Side-chain swaps in a minibinder against a Prochlorococcus DUF732 domain-containing protein

Target sequence: MKSFLFLLFLFSNSLYPVFSQSNLLESVKKNPNEARNICNKFREFNSKGISASSDKAIEYISKRNKLTPVNAEIFSIYVIGLHCPDII

Starting binder, 93 residues: QSQMAIAKKGLSLIRNAVKTSKTAKEFKKLLKKEVKKYLKETGAASNKEVKKALKDFEKALKNSKDDDKKPVDINGPDRKKILEALMKLFMAL

Predicted structure:
Amino acid sequence: MKSFLFLLFLFSNSLYPVFSQSNLLESVKKNPNEARNICNKFREFNSKGISASSDKAIEYISKRNKLTPVNAEIFSIYVIGLHCPDII
Amino acid sequence: QSQMAIAKKGLSLIRNAVKTSKTAKEFKKLLKKEVKKYLKETGAASNKEVKKALKDFEKALKNSKDDDKKPVDINGPDRKKILEALMKLFMAL
């Protein structure tokens, strides 16, 4: 009984925000070829007048990387900041 | 501050510095100035982890070997180190 309650406490309180933030940036750093391909897709969007922060671009990344819309937007910001900061 | 707001601010500072600077020297000076201004405005400058990450970011700026008279090269290795250090700093917020 104590072990089960302790596990629930750890699961709910300590892992959520830190784990999510660390995983997204490390994912971008570990996969530079993917980041380059995403930058190329963002350049394609920009050539059509579509911002990388638009709902369309966020949905694309969300589906491509299997991320929630919020995490897709944060992930895209990391890709842009590290690899293609001139993207709009 | 939410992680989204912090990430958007970080990107905004990078984009503004790229857009408004003509040289790598101007880029580094402007980026450093705006980052320190933001940390002061948020009250984060006194946090121990933020102080360490800020020192690492300033070291990355100092250690850059790029020609300070040339425009910023976002694909240069020293620029990537600077941007990585900045993103780590913003993760500490």

The site on this DUF732 protein is mostly helical. Target residues L25, V70, I74, I77, Y78, I80, G81 and L82 form a largely nonpolar surface, accompanied by the polar Q21 and S22, the charged E26, K29 and E73, and a loop from P85 to I88. The binder meets it with helix 1, helix 4 and a loop. Nothing here is measured in an experiment; all structures and binding effects are computational predictions.

Each round makes one swap in the reference, the best design so far, and is judged against it. The starting binder is the first reference.

1. Is swapping M to I at position 87 predicted to hurt or help binding? It hurts, and the reference stays. Binder M87, on helix 4, lies against target L25, Y78 and L82. The isoleucine variant cannot be placed with confidence, so its contacts are unknown. A flexible, unbranched methionine may fit this patch better than a shorter side chain that branches near the backbone.

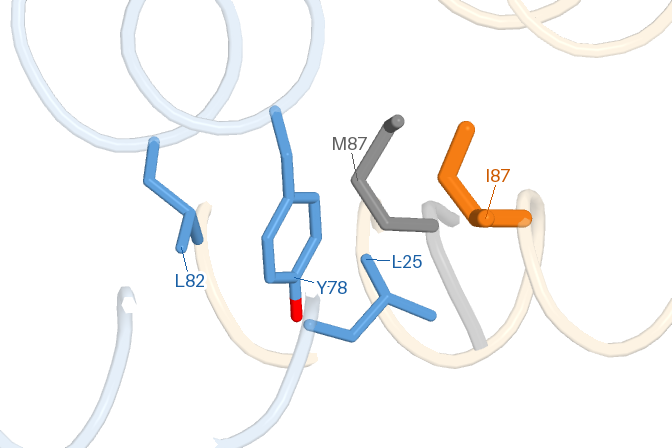
M to I at binder position 87 is shown with target L25, Y78 and L82, the old side chain in gray, the new one in orange and the target residues in blue. Here and below, any dashes link polar atoms that lie close in one sampled model; only those that persist from model to model count as bonds in the text.

2. Does the variant with I to P at position 74 gain or lose predicted affinity? Neither; it ranks about the same and is not kept. The binder's loop residue I74 rests on target P85, whereas proline finds no lasting contact. Binder V18 now touches P85, which may make up for the loss.

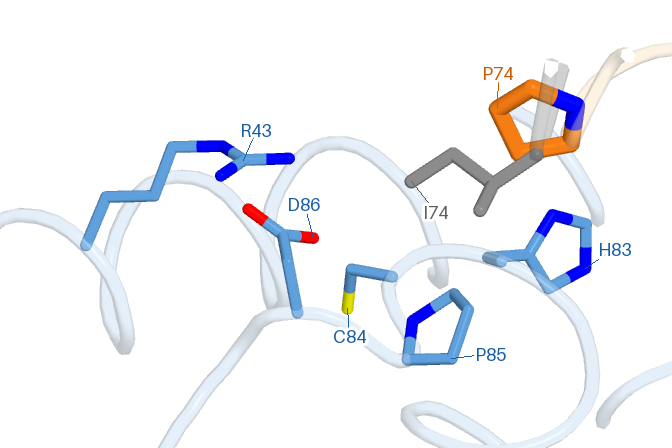
I to P at binder position 74 is shown with target R43, H83, C84, P85 and D86.

3. Does M to H at position 91 improve predicted binding? No, it is roughly neutral, so methionine stays. On helix 4, binder M91 touches target L25. Histidine keeps that contact, reaches target Q21 and S22, and forms a hydrogen bond with target Y78. The cost of taking a polar ring out of water may cancel what the added contacts offer.

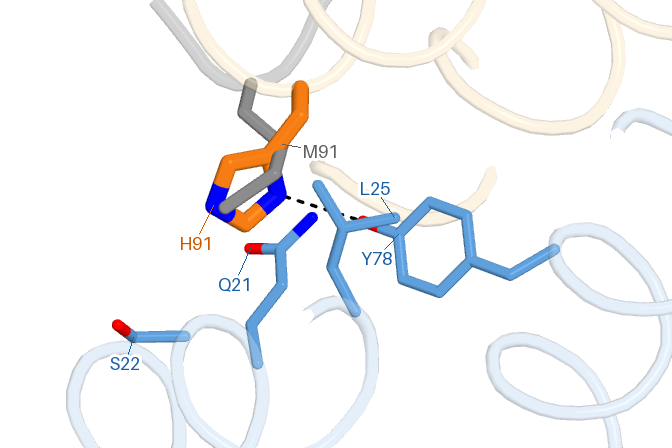
M to H at binder position 91 is shown with target Q21, S22, L25 and Y78.

4. Is the variant with M to K at position 4 predicted to bind better than the reference, worse, or the same? About the same, and it is set aside. Binder M4, on helix 1, lies across target V70, E73 and I74. Lysine touches only E73, with which it forms a salt bridge, and binder I14 loses touch with target P85. Nonpolar packing seems to be traded for a charge pair of similar worth.

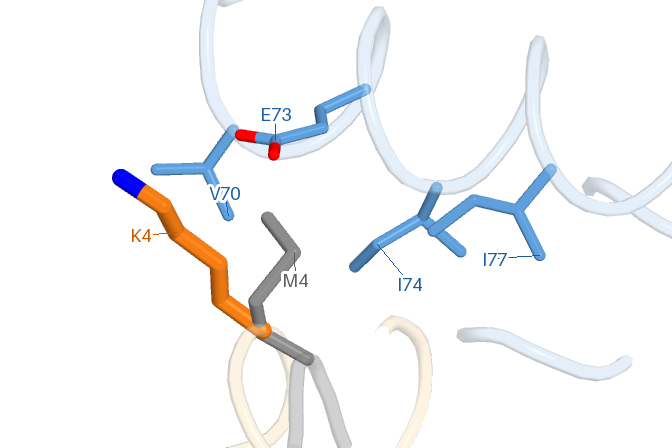
M to K at binder position 4 is shown with target V70, E73, I74 and I77.

5. Does N to H at position 75 hurt or help modelled binding? Neither, and the reference is unchanged. Binder N75, in the loop, only grazes target H83, while histidine forms a hydrogen bond to that residue's backbone. Such a bond may add little when water can satisfy the same groups.

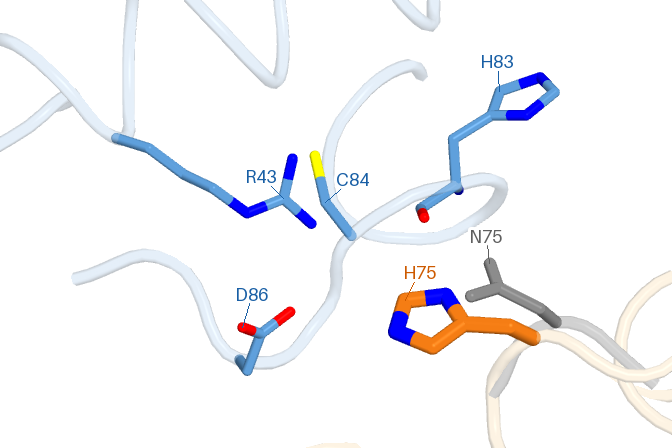
N to H at binder position 75 is shown with target R43, H83, C84 and D86.

6. With F to V at position 90, is the binder expected to gain or lose affinity? Neither, so phenylalanine remains. This helix 4 position makes no consistent contact with the target as either residue, which probably explains why a much smaller side chain is tolerated.

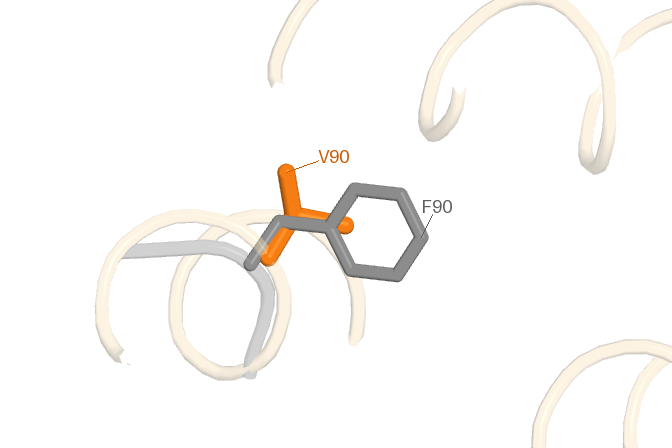
F to V at binder position 90 is shown, with no target residue close enough to draw.

7. Does R to M at position 15 improve computed binding? No, it makes it worse, and arginine stays. Binder R15, on helix 1, forms a hydrogen bond to the backbone of target I87. The methionine variant has no reliable modelled arrangement. Its side chain cannot donate that hydrogen bond, so a lost link to the target's loop is a plausible cause.

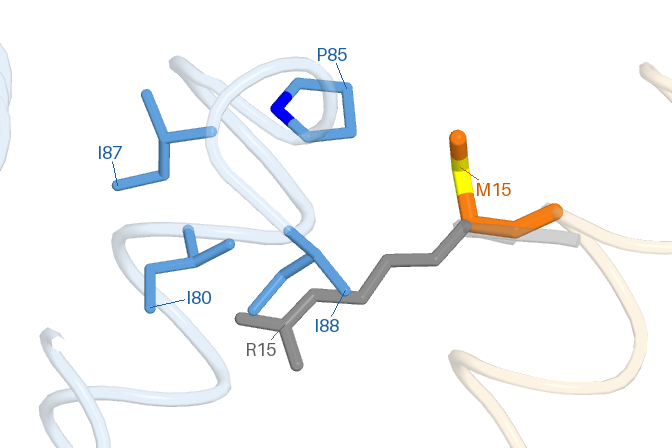
R to M at binder position 15 is shown with target I80, P85, I87 and I88.

8. Is predicted binding better, worse or the same with L to F at position 11? Worse, so the reference holds. Binder L11, on helix 1, sits against target I77 and I80. The phenylalanine variant's placement is too uncertain for contacts to explain the result. The larger ring may be hard to accommodate in the interface as it stands.

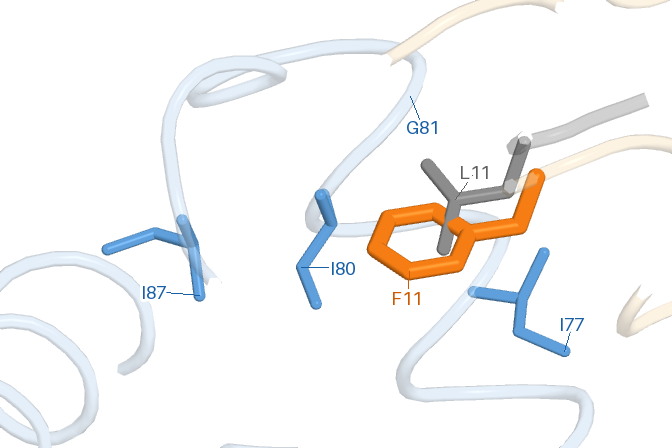
L to F at binder position 11 is shown with target I77, I80, G81 and I87.

9. Is L to F at position 83 predicted to hurt or help binding? It helps greatly, and this variant becomes the reference. Binder L83, on helix 4, only brushes target G81, L82 and P85, whereas phenylalanine settles against target Y78, G81 and L82. Glycine has no side chain, so the ring probably fills room over G81 that leucine leaves open. Elsewhere, binder I74 picks up target D86 and binder K80 picks up target L82, while binder I14 leaves target P85.

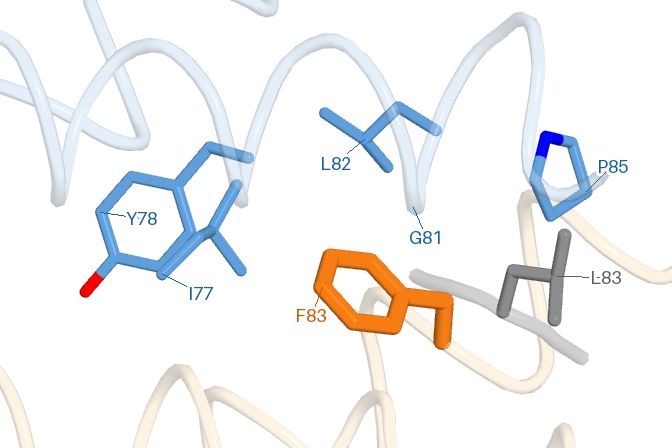
L to F at binder position 83 is shown with target I77, Y78, G81, L82 and P85.

10. Does the variant with A to I at position 7 gain or lose predicted affinity? It loses affinity and is not carried forward. Binder A7, on helix 1, touches target I77. Isoleucine reaches target Y78 as well, but binder I74 loses its contact with target D86. In this reference, the added bulk may shift how the binder sits.

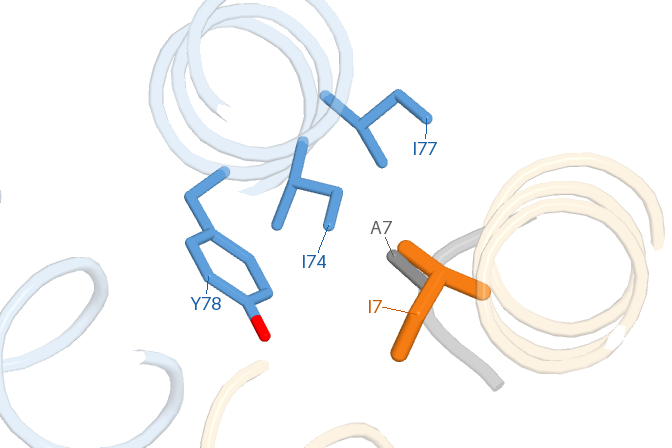
A to I at binder position 7 is shown with target I74, I77 and Y78.

11. Does S to Y at position 2 improve modelled binding? No, it worsens it, and serine stays. Neither residue holds a contact with the target from this loop position at the binder's N terminus. The contact between binder I74 and target D86 disappears, but the contacts give no clear explanation.

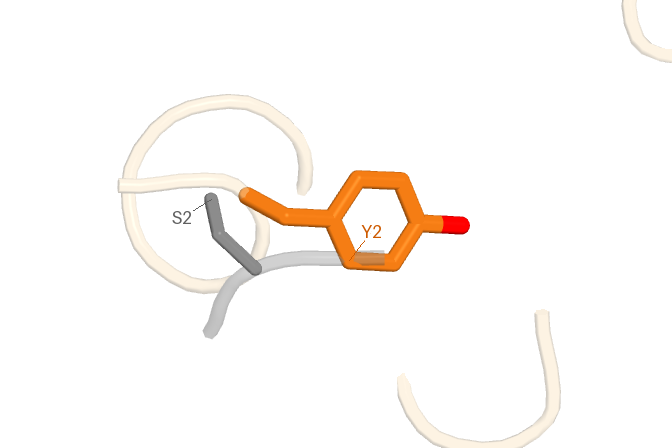
S to Y at binder position 2 is shown, with no target residue near enough to draw.

12. Is the variant with F to Q at position 83 expected to bind better than the reference, worse, or the same? Far worse, so phenylalanine is retained. Binder F83 covers target Y78, G81 and L82, while the glutamine variant cannot be positioned reliably. A polar amide is presumably a poor substitute for a broad ring on this nonpolar surface.

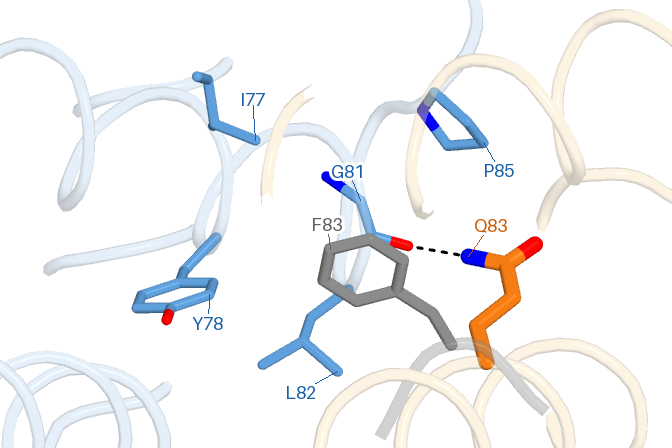
F to Q at binder position 83 is shown with target I77, Y78, G81, L82 and P85.

13. Does I to V at position 74 hurt or help predicted binding? Neither, and isoleucine stays. In the reference, binder I74 leans on target D86; the smaller valine leans on target P85. Together with the proline result, this suggests that the loop position is not very demanding.

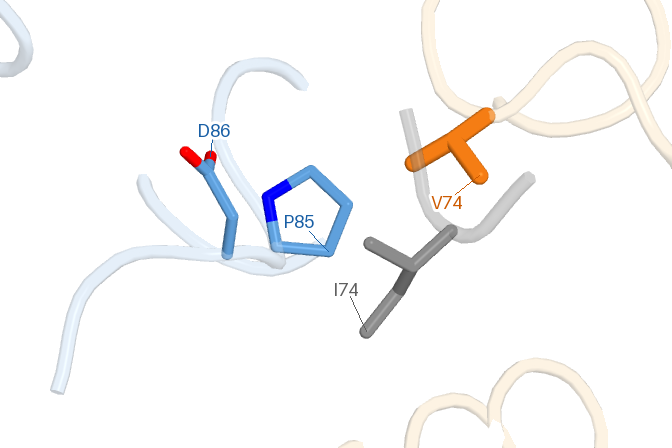
I to V at binder position 74 is shown with target P85 and D86.

14. With E to I at position 84, does the binder gain or lose computed affinity? Neither, and the swap is not kept. Binder E84, on helix 4, lies against target K29 and forms a salt bridge with it. Isoleucine gives up the charge pair but touches both K29 and target L82. Binder K80 also comes near the like-charged target R36, and binder I74 parts from target D86. The new packing may roughly balance these costs.

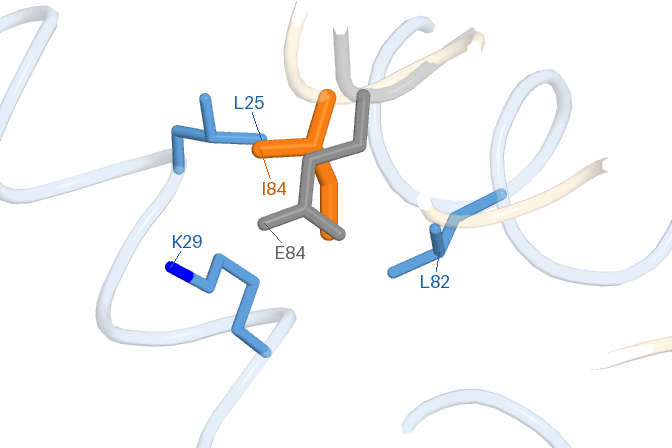
E to I at binder position 84 is shown with target L25, K29 and L82.

15. Does L to F at position 11, made in the current reference, improve predicted binding? Yes, and the variant becomes the new reference. Like leucine, binder F11 rests on target I77 and I80. Around it, binder A7 moves from target I77 to target I74, binder F83 gains target I77, and binder K88 gains target L25. The same swap ranks worse in round 8, and the only sequence difference between the two backgrounds is binder F83. That ring may seat the binder in a way that leaves useful room for a second one.

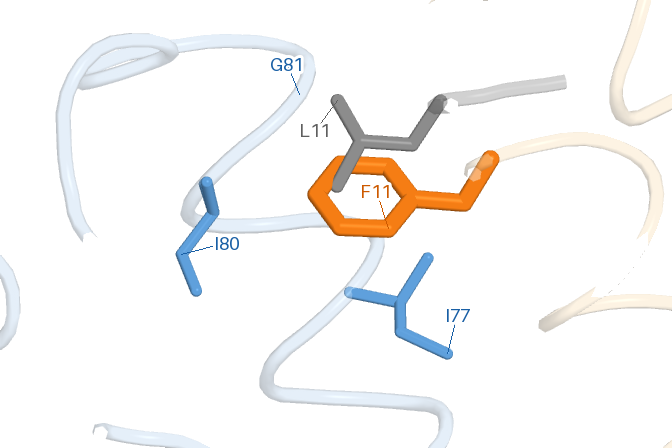
L to F at binder position 11 is shown with target I77, I80 and G81.

16. Is modelled binding better, worse or the same with F to H at position 83? Far worse, and the reference stands. Binder F83 spans target I77, Y78, G81 and L82. Histidine keeps G81 and L82 and forms a hydrogen bond to the G81 backbone, but loses I77 and Y78. Among other shifts, binder A7 returns from target I74 to I77, binder F11 reaches target G81, and binder K88 leaves target L25. With leucine and glutamine also ranking far below phenylalanine, the position appears to need both size and nonpolar character.

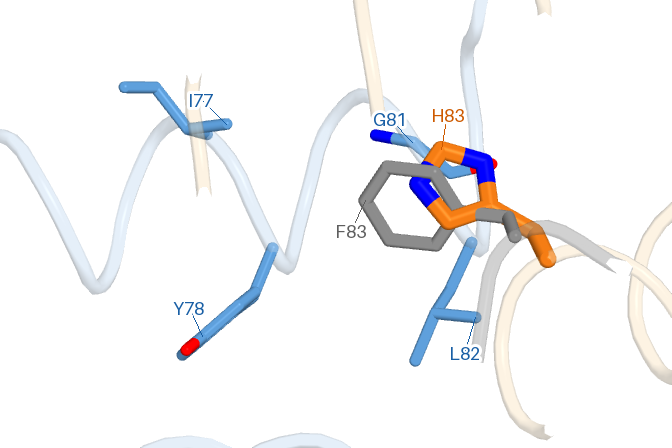
F to H at binder position 83 is shown with target I77, Y78, G81 and L82.

17. Is Q to W at position 3 predicted to hurt or help binding? It hurts badly, so glutamine stays. Binder Q3, on helix 1, touches target Q21 and forms a hydrogen bond with it; tryptophan keeps the contact without the bond. Binder F11 gains target G81, but binder A7 loses target I74, binder F83 loses target I77, and binder R15 loses a hydrogen bond to the backbone of target P85. The bulky ring may both remove a polar match and disturb the wider interface.

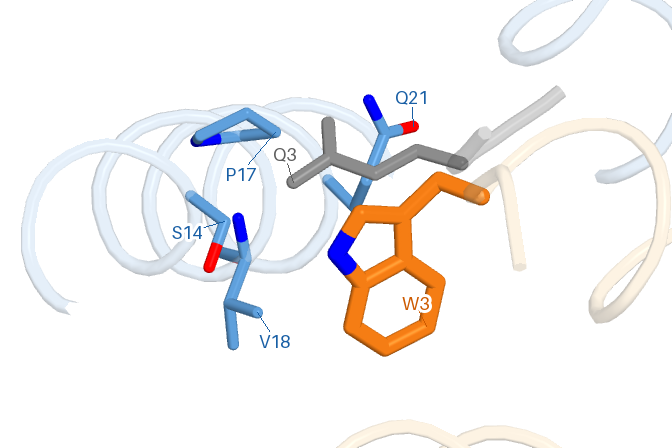
Q to W at binder position 3 is shown with target S14, P17, V18 and Q21.

18. Does the current reference gain or lose predicted affinity with A to I at position 7? It gains affinity, and the swap is kept. Binder A7 touches target I74, whereas isoleucine lies against target I77, as binder F11 and F83 also do. This background differs from that of round 10, where the swap ranks worse, only by binder F11. That ring may position helix 1 so that the larger side chain fits.

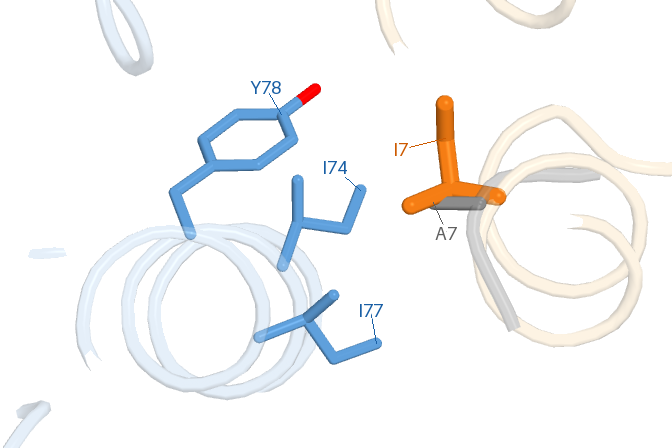
A to I at binder position 7 is shown with target I74, I77 and Y78.

The best design overall is the variant from round 18: QSQMAIIKKGFSLIRNAVKTSKTAKEFKKLLKKEVKKYLKETGAASNKEVKKALKDFEKALKNSKDDDKKPVDINGPDRKKIFEALMKLFMAL

It carries A to I at position 7, L to F at position 11 and L to F at position 83. Its predicted binding is far better than that of the start, and its interface is modelled with confidence.

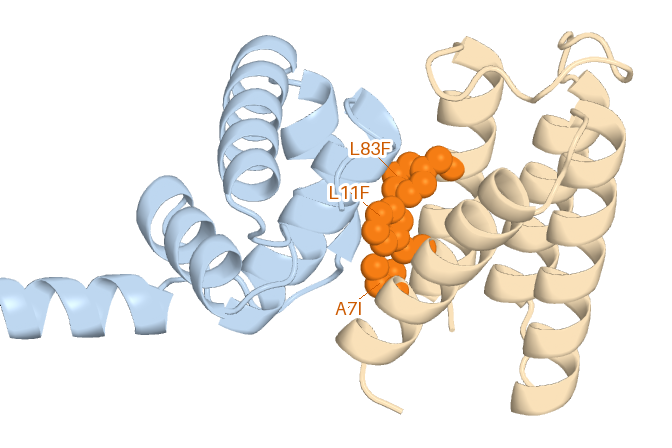
The whole final complex is shown with the target in pale blue, the binder in pale orange and the side chains that differ from the start as orange spheres.

The predictions favor a binder that covers the target's nonpolar stretch from I77 to L82 with large hydrophobic side chains. Phenylalanine at binder position 83 brings the largest predicted gain. Phenylalanine at 11 is favored once F83 is present, and isoleucine at 7 once F11 has joined it. Flexible methionine is preferred to isoleucine at binder position 87, beside target Y78.

Around this core, the predictions favor keeping the polar binder residues Q3, next to target Q21, and R15, which bonds to the backbone of the target's loop. Binder positions 4, 74, 75, 84, 90 and 91 tolerate the swaps tried, and the new hydrogen bonds or salt bridge among them bring no clear benefit. The choices to avoid in the binder are leucine or a polar residue at 83, tryptophan at 3, tyrosine at 2, methionine at 15, isoleucine at 87, and added bulk at 7 or 11 without the supporting phenylalanines.